Reading a nanobody interface with a YdjC-like protein

An aspartate on a helix of the YdjC-like protein from Holdemania holds its negative charge toward CDR1 of our starting nanobody. Elsewhere in the site, a loop bearing serines and a phenylalanine meets CDR2 and CDR3, and another helix lies against the framework. Every structure and every shift in binding described here comes from computation, with nothing measured.

Target sequence: MTRMKRCLVKADDYGFTEAISLGILKAYREGIVRSTGVMVNMPAAPAALGWLREAEGLCLGLHINIVVGKPAADPALIPNLIDEQGVFHSSKKYRAELAAGRDPIPDLDQAVAEVEAQIRRFIALTGRRPEYLEGHAVRSPHLLEAMALLAKRYDLPHLSYLENCDHRLTERPQRAASIYPFYDQGVEPAAYFTEDLGGIAELPLSLVTLHPGYLDREIYRMSSFTDVRIKDLEAATAPEVKAWFAKKDIALISFRDITQY

Starting nanobody: EVQLLESGGGEVQPGGSLRLSCAASGVIISNNDMHWYRQAPGKQREWVSTILAHGRTEYAESVKGRFTISRDNAKNTLYLQMSSLRAEDTAVYYCARTFPDMIDPTVWGQGTLVTVKP

Folding the sequences together gives this model.
């Protein structure tokens, strides 16, 4: 092997709950995570972002969330995104709209208002701009367009489902095969990496998405991603996994390493 | 390879009941969000019901109180118990899987026809 390979391991859902955030911190400090996407609209986000003062090596993106919690924008600007309690519509509404062939986000201007408000809240909470922009859960043409417009306006790297929406990246990472189908096959969390079931060693630049976390009662109320998070935390912090990356001469990187400034 | 195989469809009188089954292989249904959808002839597909990986259930308003989604984890099988059936419930019913917290189904079954007679 004459070429250095690189792997970008990102942990989604920082700030979702305090327990989730602590698990992501462990996966950074003791493990293989180098990037995390922050959910700035969640009540736990301010405290969880305060914990990052000692974690300057962790690349912080904005994980746009329109499916849980309160909006960041003025409710008067986004009436179609919220219910009568002033919180985002539940994922069952979005699921119903998608099944009917409609964009679950019916108004581009409201999507733009909410995405911009989340960018501004990230800056207000951290004192700096997000290092990358990405979406949570919902595939909506209007949401994707809003994120693309604001990524250009704020000059941010943009990771999206669409391969051609990632301006400012010097190269596009290739997604490793997802860990989650292997959990369904009974594969042990660390074995996904140590047996290279994701095909990481065959990629010049790989992307692995995990959702590591400790669990609290709040996450069971707000997400169906629960016990799986502790498997991801185990995989991300296992000593044999770090040893595997070293043995294969694969550098663990973040979006900082592939962003044009 | 993930497969979802629906069964239990058929003809029923108004006010009657049916239980649909979806046998899953290559996936552990209790690790995933599992769904029922339906499509009446000439109509758009409609979401019917969801059971989340951790067991919470959700229903479309049109079926709430009449349909019950459930699963048998030992048999890796999803169910839809339908009661008080109406003519507007006539449709092909599909089983579907999403990864937790995802909205878009990643796997669909082939469907089973439910016909509610006039």
């Amino acid at each position: 092997m004459t070429r250095m390979k690189r792997c970008l391991v990102k942990a989604d859902d920082y700030g979702f709950t305090e327990a989730i955030s602590l698990g992501i911190l462990k996966a950074y400090r003791e493990g293989i995570v180098r990037s995390t996407g922050v959910m700035v609209n969640m009540p736990a986000a301010p405290a969880a972002l305060g914990w990052l003062r000692e974690a300057e090596g962790l690349c912080l993106g904005l994980h746009i969330n329109i499916v849980v919690g309160k909006p960041a924008a003025d409710p008067a600007l986004i009436p179609n995104l919220i219910d009568e309690q002033g919180v985002f519509h539940s994922s069952k509404k979005y699921r119903a709209e998608l099944a009917a062939g409609r964009d679950p986000i019916p108004d581009l201007d409201q999507a733009v208002a909410e995405v911009e408000a989340q960018i501004r809240r990230f800056i207000a909470l951290t004192g700096r701009r997000p290092e990358y922009l990405e979406g949570h859960a919902v595939r909506s043409p209007h949401l994707l367009e809003a994120m693309a417009l604001l990524a250009k306006r704020y000059d941010l790297p943009h990771l999206s489902y669409l391969e051609n929406c990632d301006h400012r990246l010097t190269e596009r990472p290739q997604r490793a095969a997802s860990i989650y189908p292997f959990y369904d096959q009974g594969v042990e969390p660390a074995a996904y990496f140590t047996e290279d079931l994701g095909g990481i060693a065959e990629l010049p630049l790989s992307l692995v998405t995990l959702h590591p976390g400790y669990l609290d009662r709040e996450i069971y109320r707000m997400s169906s991603f629960t016990d799986v998070r502790i498997k991801d935390l185990e995989a991300a912090t296992a000593p044999e996994v770090k040893a595997w990356f070293a043995k294969k001469d694969i550098a663990l990187i973040s979006f900082r390493d592939i962003t044009q400034y | 390879e993930v497969q979802l195989l629906e069964s239990g469809g058929g003809e029923v009188q108004p006010g009657g009941s049916l239980r649909l089954s979806c046998a899953a292989s290559g996936v552990i249904i209790s690790n995933n969000d599992m769904h029922w959808y339906r499509q009446a002839p000439g109509k758009q597909r409609e979401w019917v019901s969801t059971i989340l990986a951790h067991g919470r259930t959700e229903y479309a308003e049109s079926v709430k109180g009449r349909f019950t989604i459930s699963r048998d984890n030992a048999k890796n099988t999803l169910y839809l118990q339908m009661s008080s059936l109406r003519a507007e419930d006539t449709a092909v019913y599909y089983c579907a899987r999403t990864f937790p917290d995802m909205i878009d189904p990643t796997v669909w079954g082939q469907g089973t026809l439910v016909t509610v007679k006039p």

Numbering runs sequentially along each chain, without an antibody scheme. Target residues are marked as such, and all others belong to the nanobody. Each variant is made from and compared with the parent, the best design so far.

In your view, is the I103M variant a gain or a loss for binding? Prediction: seemingly a gain, and it becomes the parent. In CDR3, I103 rests against target S91, Y94, R95, L98 and V138. Methionine gives up target R95 but reaches target A137, suggesting that a longer, unbranched side chain fits this largely nonpolar pocket better.

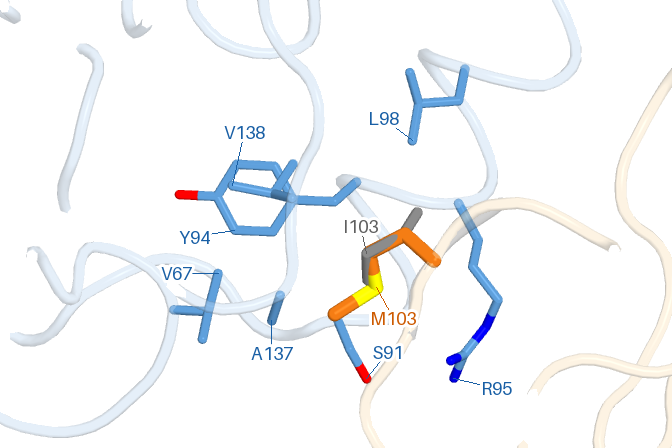
I103M is shown with the old side chain in gray, the new in orange, and target residues including Y94, L98, A137 and V138 in blue. In every panel, a dashed line is a polar contact in that particular model; the text follows the consensus of the predictions, so the two can differ.

Does the F99V variant lose affinity for the target? Prediction: yes, a great deal, so the parent stays. F99 in CDR3 lies against target Y180 and P181, and with valine the nanobody cannot be placed reliably. A small branched side chain probably cannot span the distance to those rings.

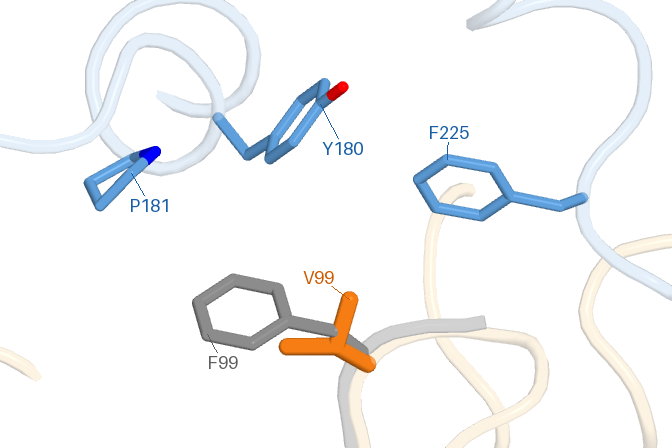
F99V is shown with target Y180, P181 and F225.

Should H54Q with P100E go into the affinity-maturation round? Prediction: no, the pair seems to undermine binding severely. H54 in CDR2 hydrogen-bonds to the backbone of target Y220 and S223, while P100 in CDR3 sits against target S224 and F225. The variant has no trustworthy pose. Trading a rigid, nonpolar ring for a charge beside phenylalanine may be costly, but either mutation could be responsible.

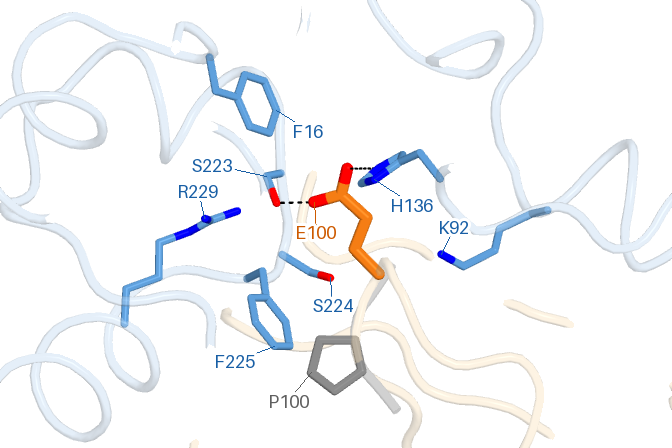
P100E is shown with target residues including S223, S224 and F225.

Can you tell whether the I28L variant gains or loses affinity? Prediction: it gains, and is carried forward. This CDR1 position touches target D184 before and after. Leucine branches farther from the backbone, but the unchanged contact does not explain the gain.

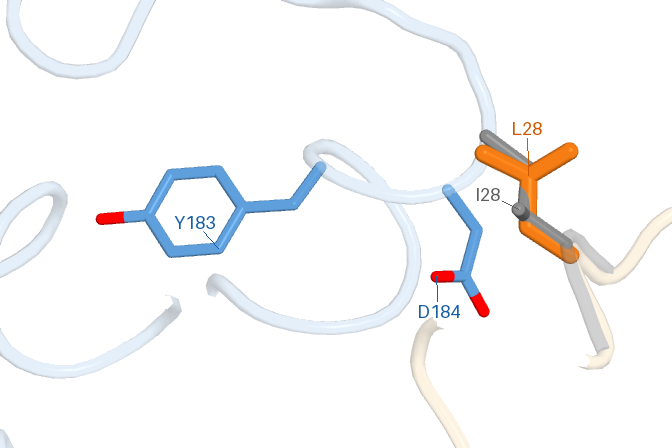
I28L is shown with target Y183 and D184.

Would you call L28K with T98S a gain or a loss for binding? Prediction: seemingly a gain, and both mutations enter the parent. Lysine rests on target D184 as leucine does. A positive charge could suit that acidic neighbor, though no salt bridge appears. Position 98 in CDR3 makes no lasting target contact as either residue, and neither mutation can take the credit alone.

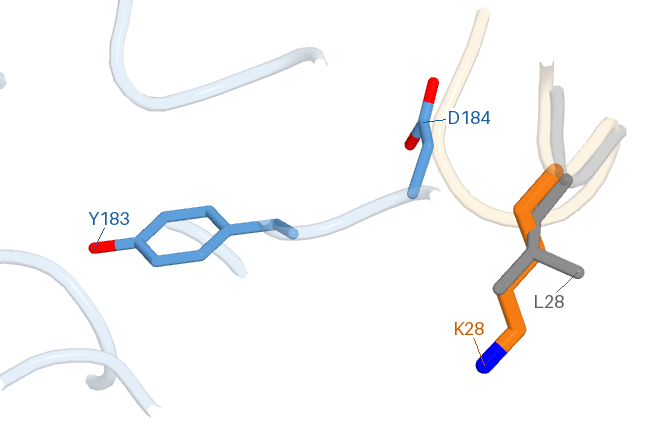
L28K is shown with target Y183 and D184.

Does the H54N variant lose affinity? Prediction: no, affinity is about the same, and the parent keeps histidine. Asparagine preserves the hydrogen bonds to the backbone of target Y220 and S223 while giving up contact with target S224. The polar bonds therefore appear to matter more than the ring.

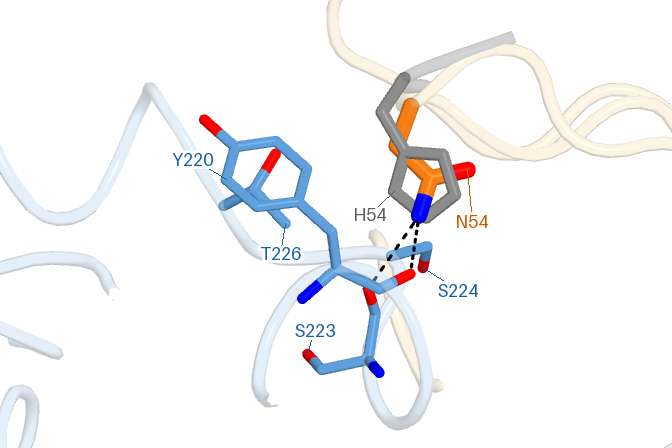
H54N is shown with target Y220, S223, S224 and T226.

Should K28R with P100K go into affinity maturation? Prediction: no, binding seems to suffer greatly. In the parent, K28 touches target D184 and P100 touches target S224 and F225, whereas the variant finds no dependable placement. Arginine conserves the charge at 28, making the lost proline the likelier cause. Opposite charges at 100 both accompany large losses, although neither is tested alone.

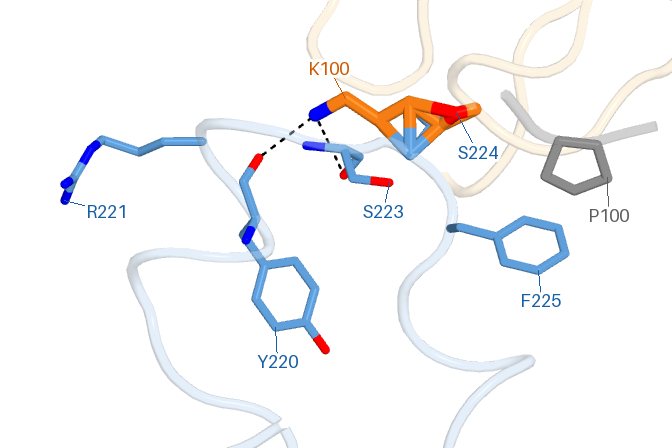
P100K is shown with target residues including Y220, S224 and F225.

Does K28F with D101H gain or lose affinity? Prediction: it loses heavily and is set aside. D101 in CDR3 hydrogen-bonds to target S223 and S224 and forms a salt bridge with target R229, while K28 lies against target D184. No convincing complex emerges for the variant. Histidine lacks the negative charge and probably disrupts the aspartate's network, though phenylalanine at 28 may contribute.

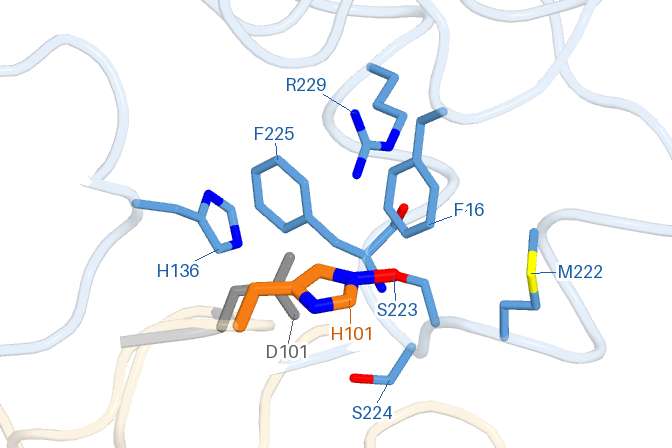
D101H is shown with target residues including S223, S224 and R229.

Is the N31D variant a gain or a loss, as you see it? Prediction: seemingly a large loss, so asparagine stays. N31 in CDR1 hydrogen-bonds to target D184, and with aspartate the binding pose becomes uncertain. The two side chains are nearly the same size, so the likely trouble is replacing a hydrogen-bond donor with a charge that repels its partner.

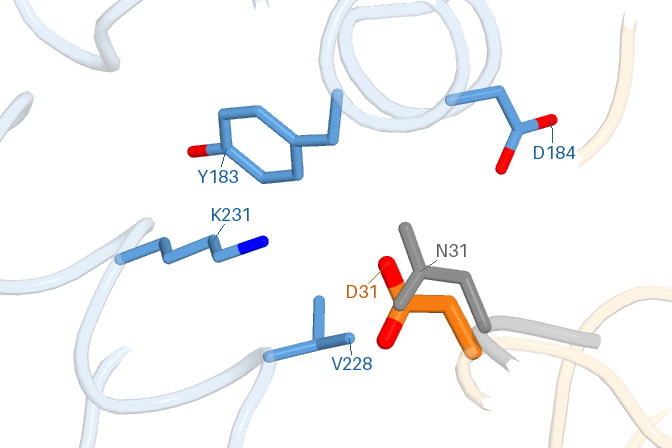
N31D is shown with target Y183, D184, V228 and K231.

Does the N32E variant lose affinity for the target? Prediction: yes, sharply, and the parent is unchanged. N32 also hydrogen-bonds to target D184, and this variant cannot be positioned with confidence either. Glutamate is longer, negative and unable to donate that bond, so the same repulsion plausibly applies.

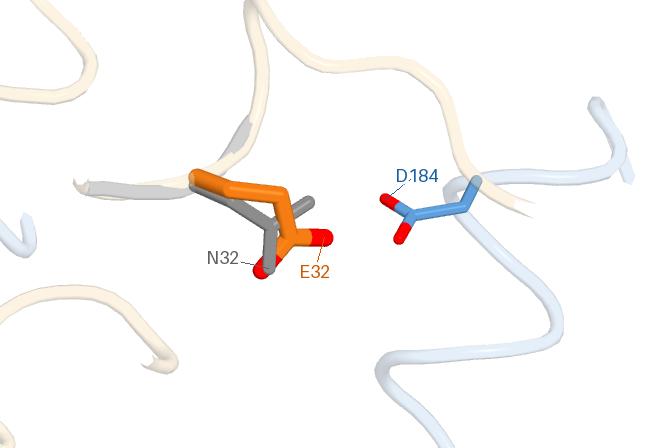
N32E is shown with target D184, the variant laid onto the parent's pose.

Should R56Y with M102L go into the maturation round? Prediction: no, the pair seems to weaken binding greatly. R56 in CDR2 hydrogen-bonds to the backbone of target Y220, whereas tyrosine holds no stable contact. In CDR3, position 102 touches target A137 as methionine or leucine, but neighboring M103 loses its own contact with that alanine. The missing bond, a shifted CDR3 or both could account for the loss.

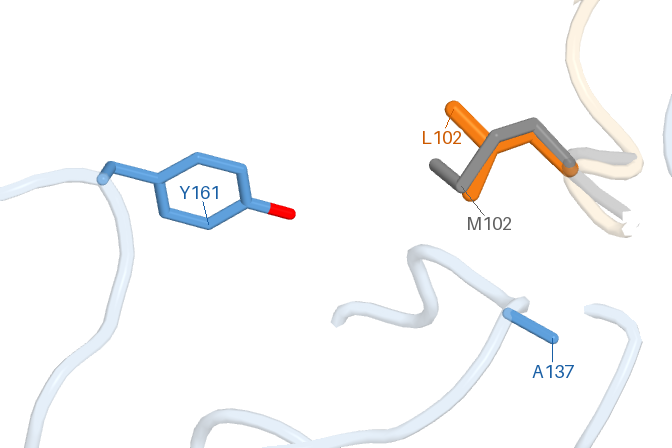
M102L is shown with target A137 and Y161.

Can you tell whether K28L with T106D gains or loses affinity? Prediction: it gains, and becomes the parent. Leucine still rests on target D184, and its backbone now hydrogen-bonds to that residue too. Position 106 in CDR3 has no persistent target contact before or after. Since the opposite swap at 28 also accompanies a gain, neither leucine nor lysine is clearly superior, and the mutations at 98 and 106 may help indirectly.

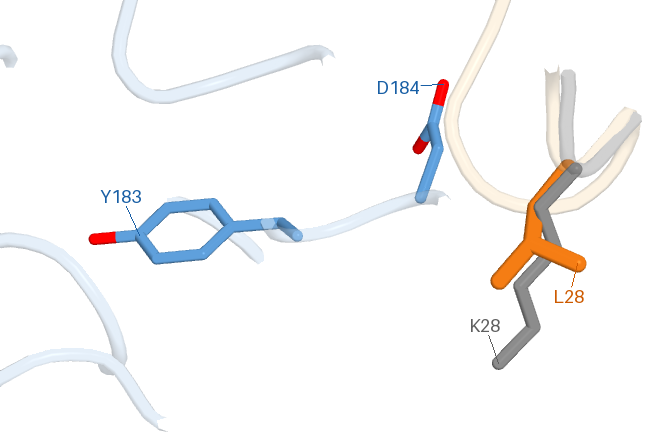
K28L is shown with target Y183 and D184.

Would you judge V27F with L52N a gain or a loss for binding? Prediction: seemingly a large loss, and neither is kept. Position 27 in CDR1 only grazes target D184 in both forms, and position 52 in CDR2 stays against target S224. The changes appear elsewhere: N32 loses its hydrogen bond to target D184, while Q44 and H54 lose theirs to the backbone of target A100 and Y220, respectively. H54 bonds to target T226 instead. This suggests that the nanobody sits differently, though which mutation moves it is unclear.

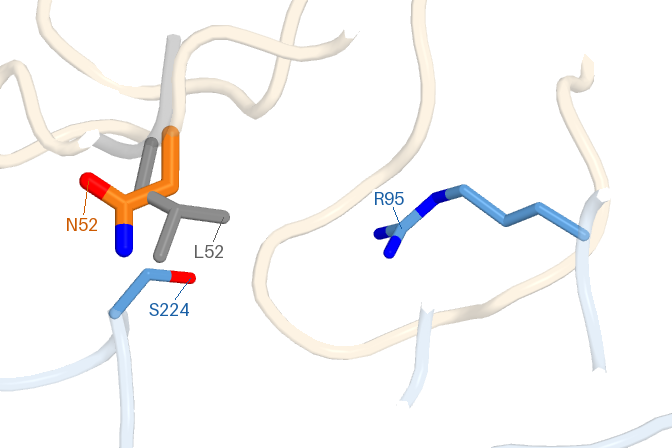
L52N is shown with target R95 and S224.

Does N31R with D104E lose affinity? Prediction: yes, affinity is lost, and the parent stands. Arginine exchanges the hydrogen bond to target D184 for one to the backbone of target Y183, and brings its positive charge near target K231. In CDR3, D104 rests on target L98, whereas glutamate only brushes target L98 and R139. Either change may hurt, and a positive residue near an acid evidently need not pair with it.

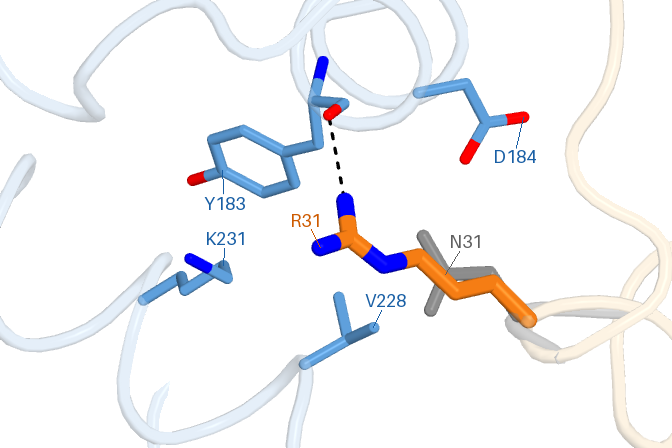
N31R is shown with target Y183, D184, V228 and K231.

Should D101L go into affinity maturation? Prediction: no, it seems to undermine binding severely. Leucine touches target F225, but the hydrogen bonds to target S223 and S224 and the salt bridge to target R229 disappear. A new contact between M103 and target V67 does not compensate. This single mutation suggests that the aspartate's polar network outweighs any repulsion from nearby target D13.

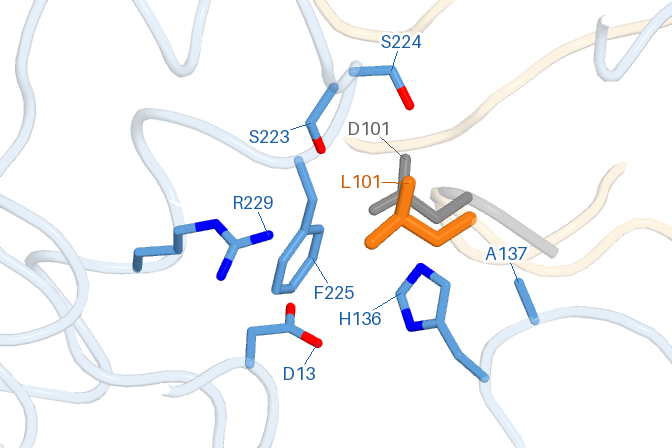
D101L is shown with target residues including D13, S223, S224, F225 and R229.

The best design overall is the K28L with T106D variant, which differs from the start by I28L, T98S, I103M and T106D. It is predicted to bind far better than the starting nanobody, and its interface is modelled with confidence.

Final nanobody: EVQLLESGGGEVQPGGSLRLSCAASGVLISNNDMHWYRQAPGKQREWVSTILAHGRTEYAESVKGRFTISRDNAKNTLYLQMSSLRAEDTAVYYCARSFPDMMDPDVWGQGTLVTVKP

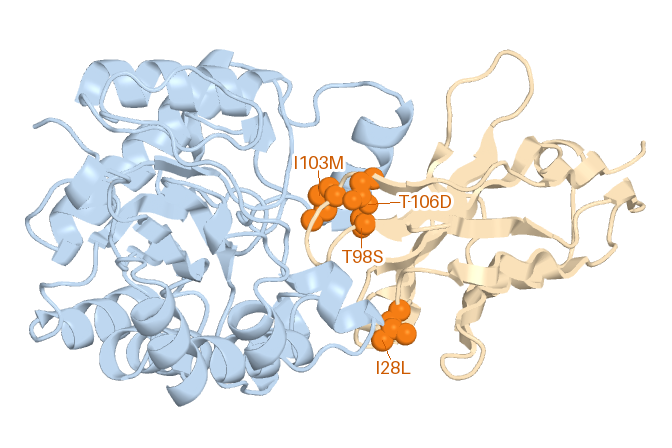
The final complex is shown with the target in pale blue, the nanobody in pale orange, and side chains that differ from the start as orange spheres.

What does this target want from a binder? The predictions favor aspartate at 101 to engage target S223, S224 and R229, and neutral hydrogen-bond donors, here asparagines, at 31 and 32 facing target D184. They favor an aromatic ring at 99 against target Y180 and flexible, nonpolar methionine at 103 beside target Y94, A137 and V138. With less certainty, because the mutations come in pairs, they support keeping proline at 100, leucine at 52 and arginine at 56. There is more freedom at 54, where histidine and asparagine both bond to the target backbone, and at 28, where leucine and lysine both serve.

The predictions disfavor acids at 31 or 32, a small side chain at 99, removal of the carboxylate at 101 and, probably, a charge of either sign at 100.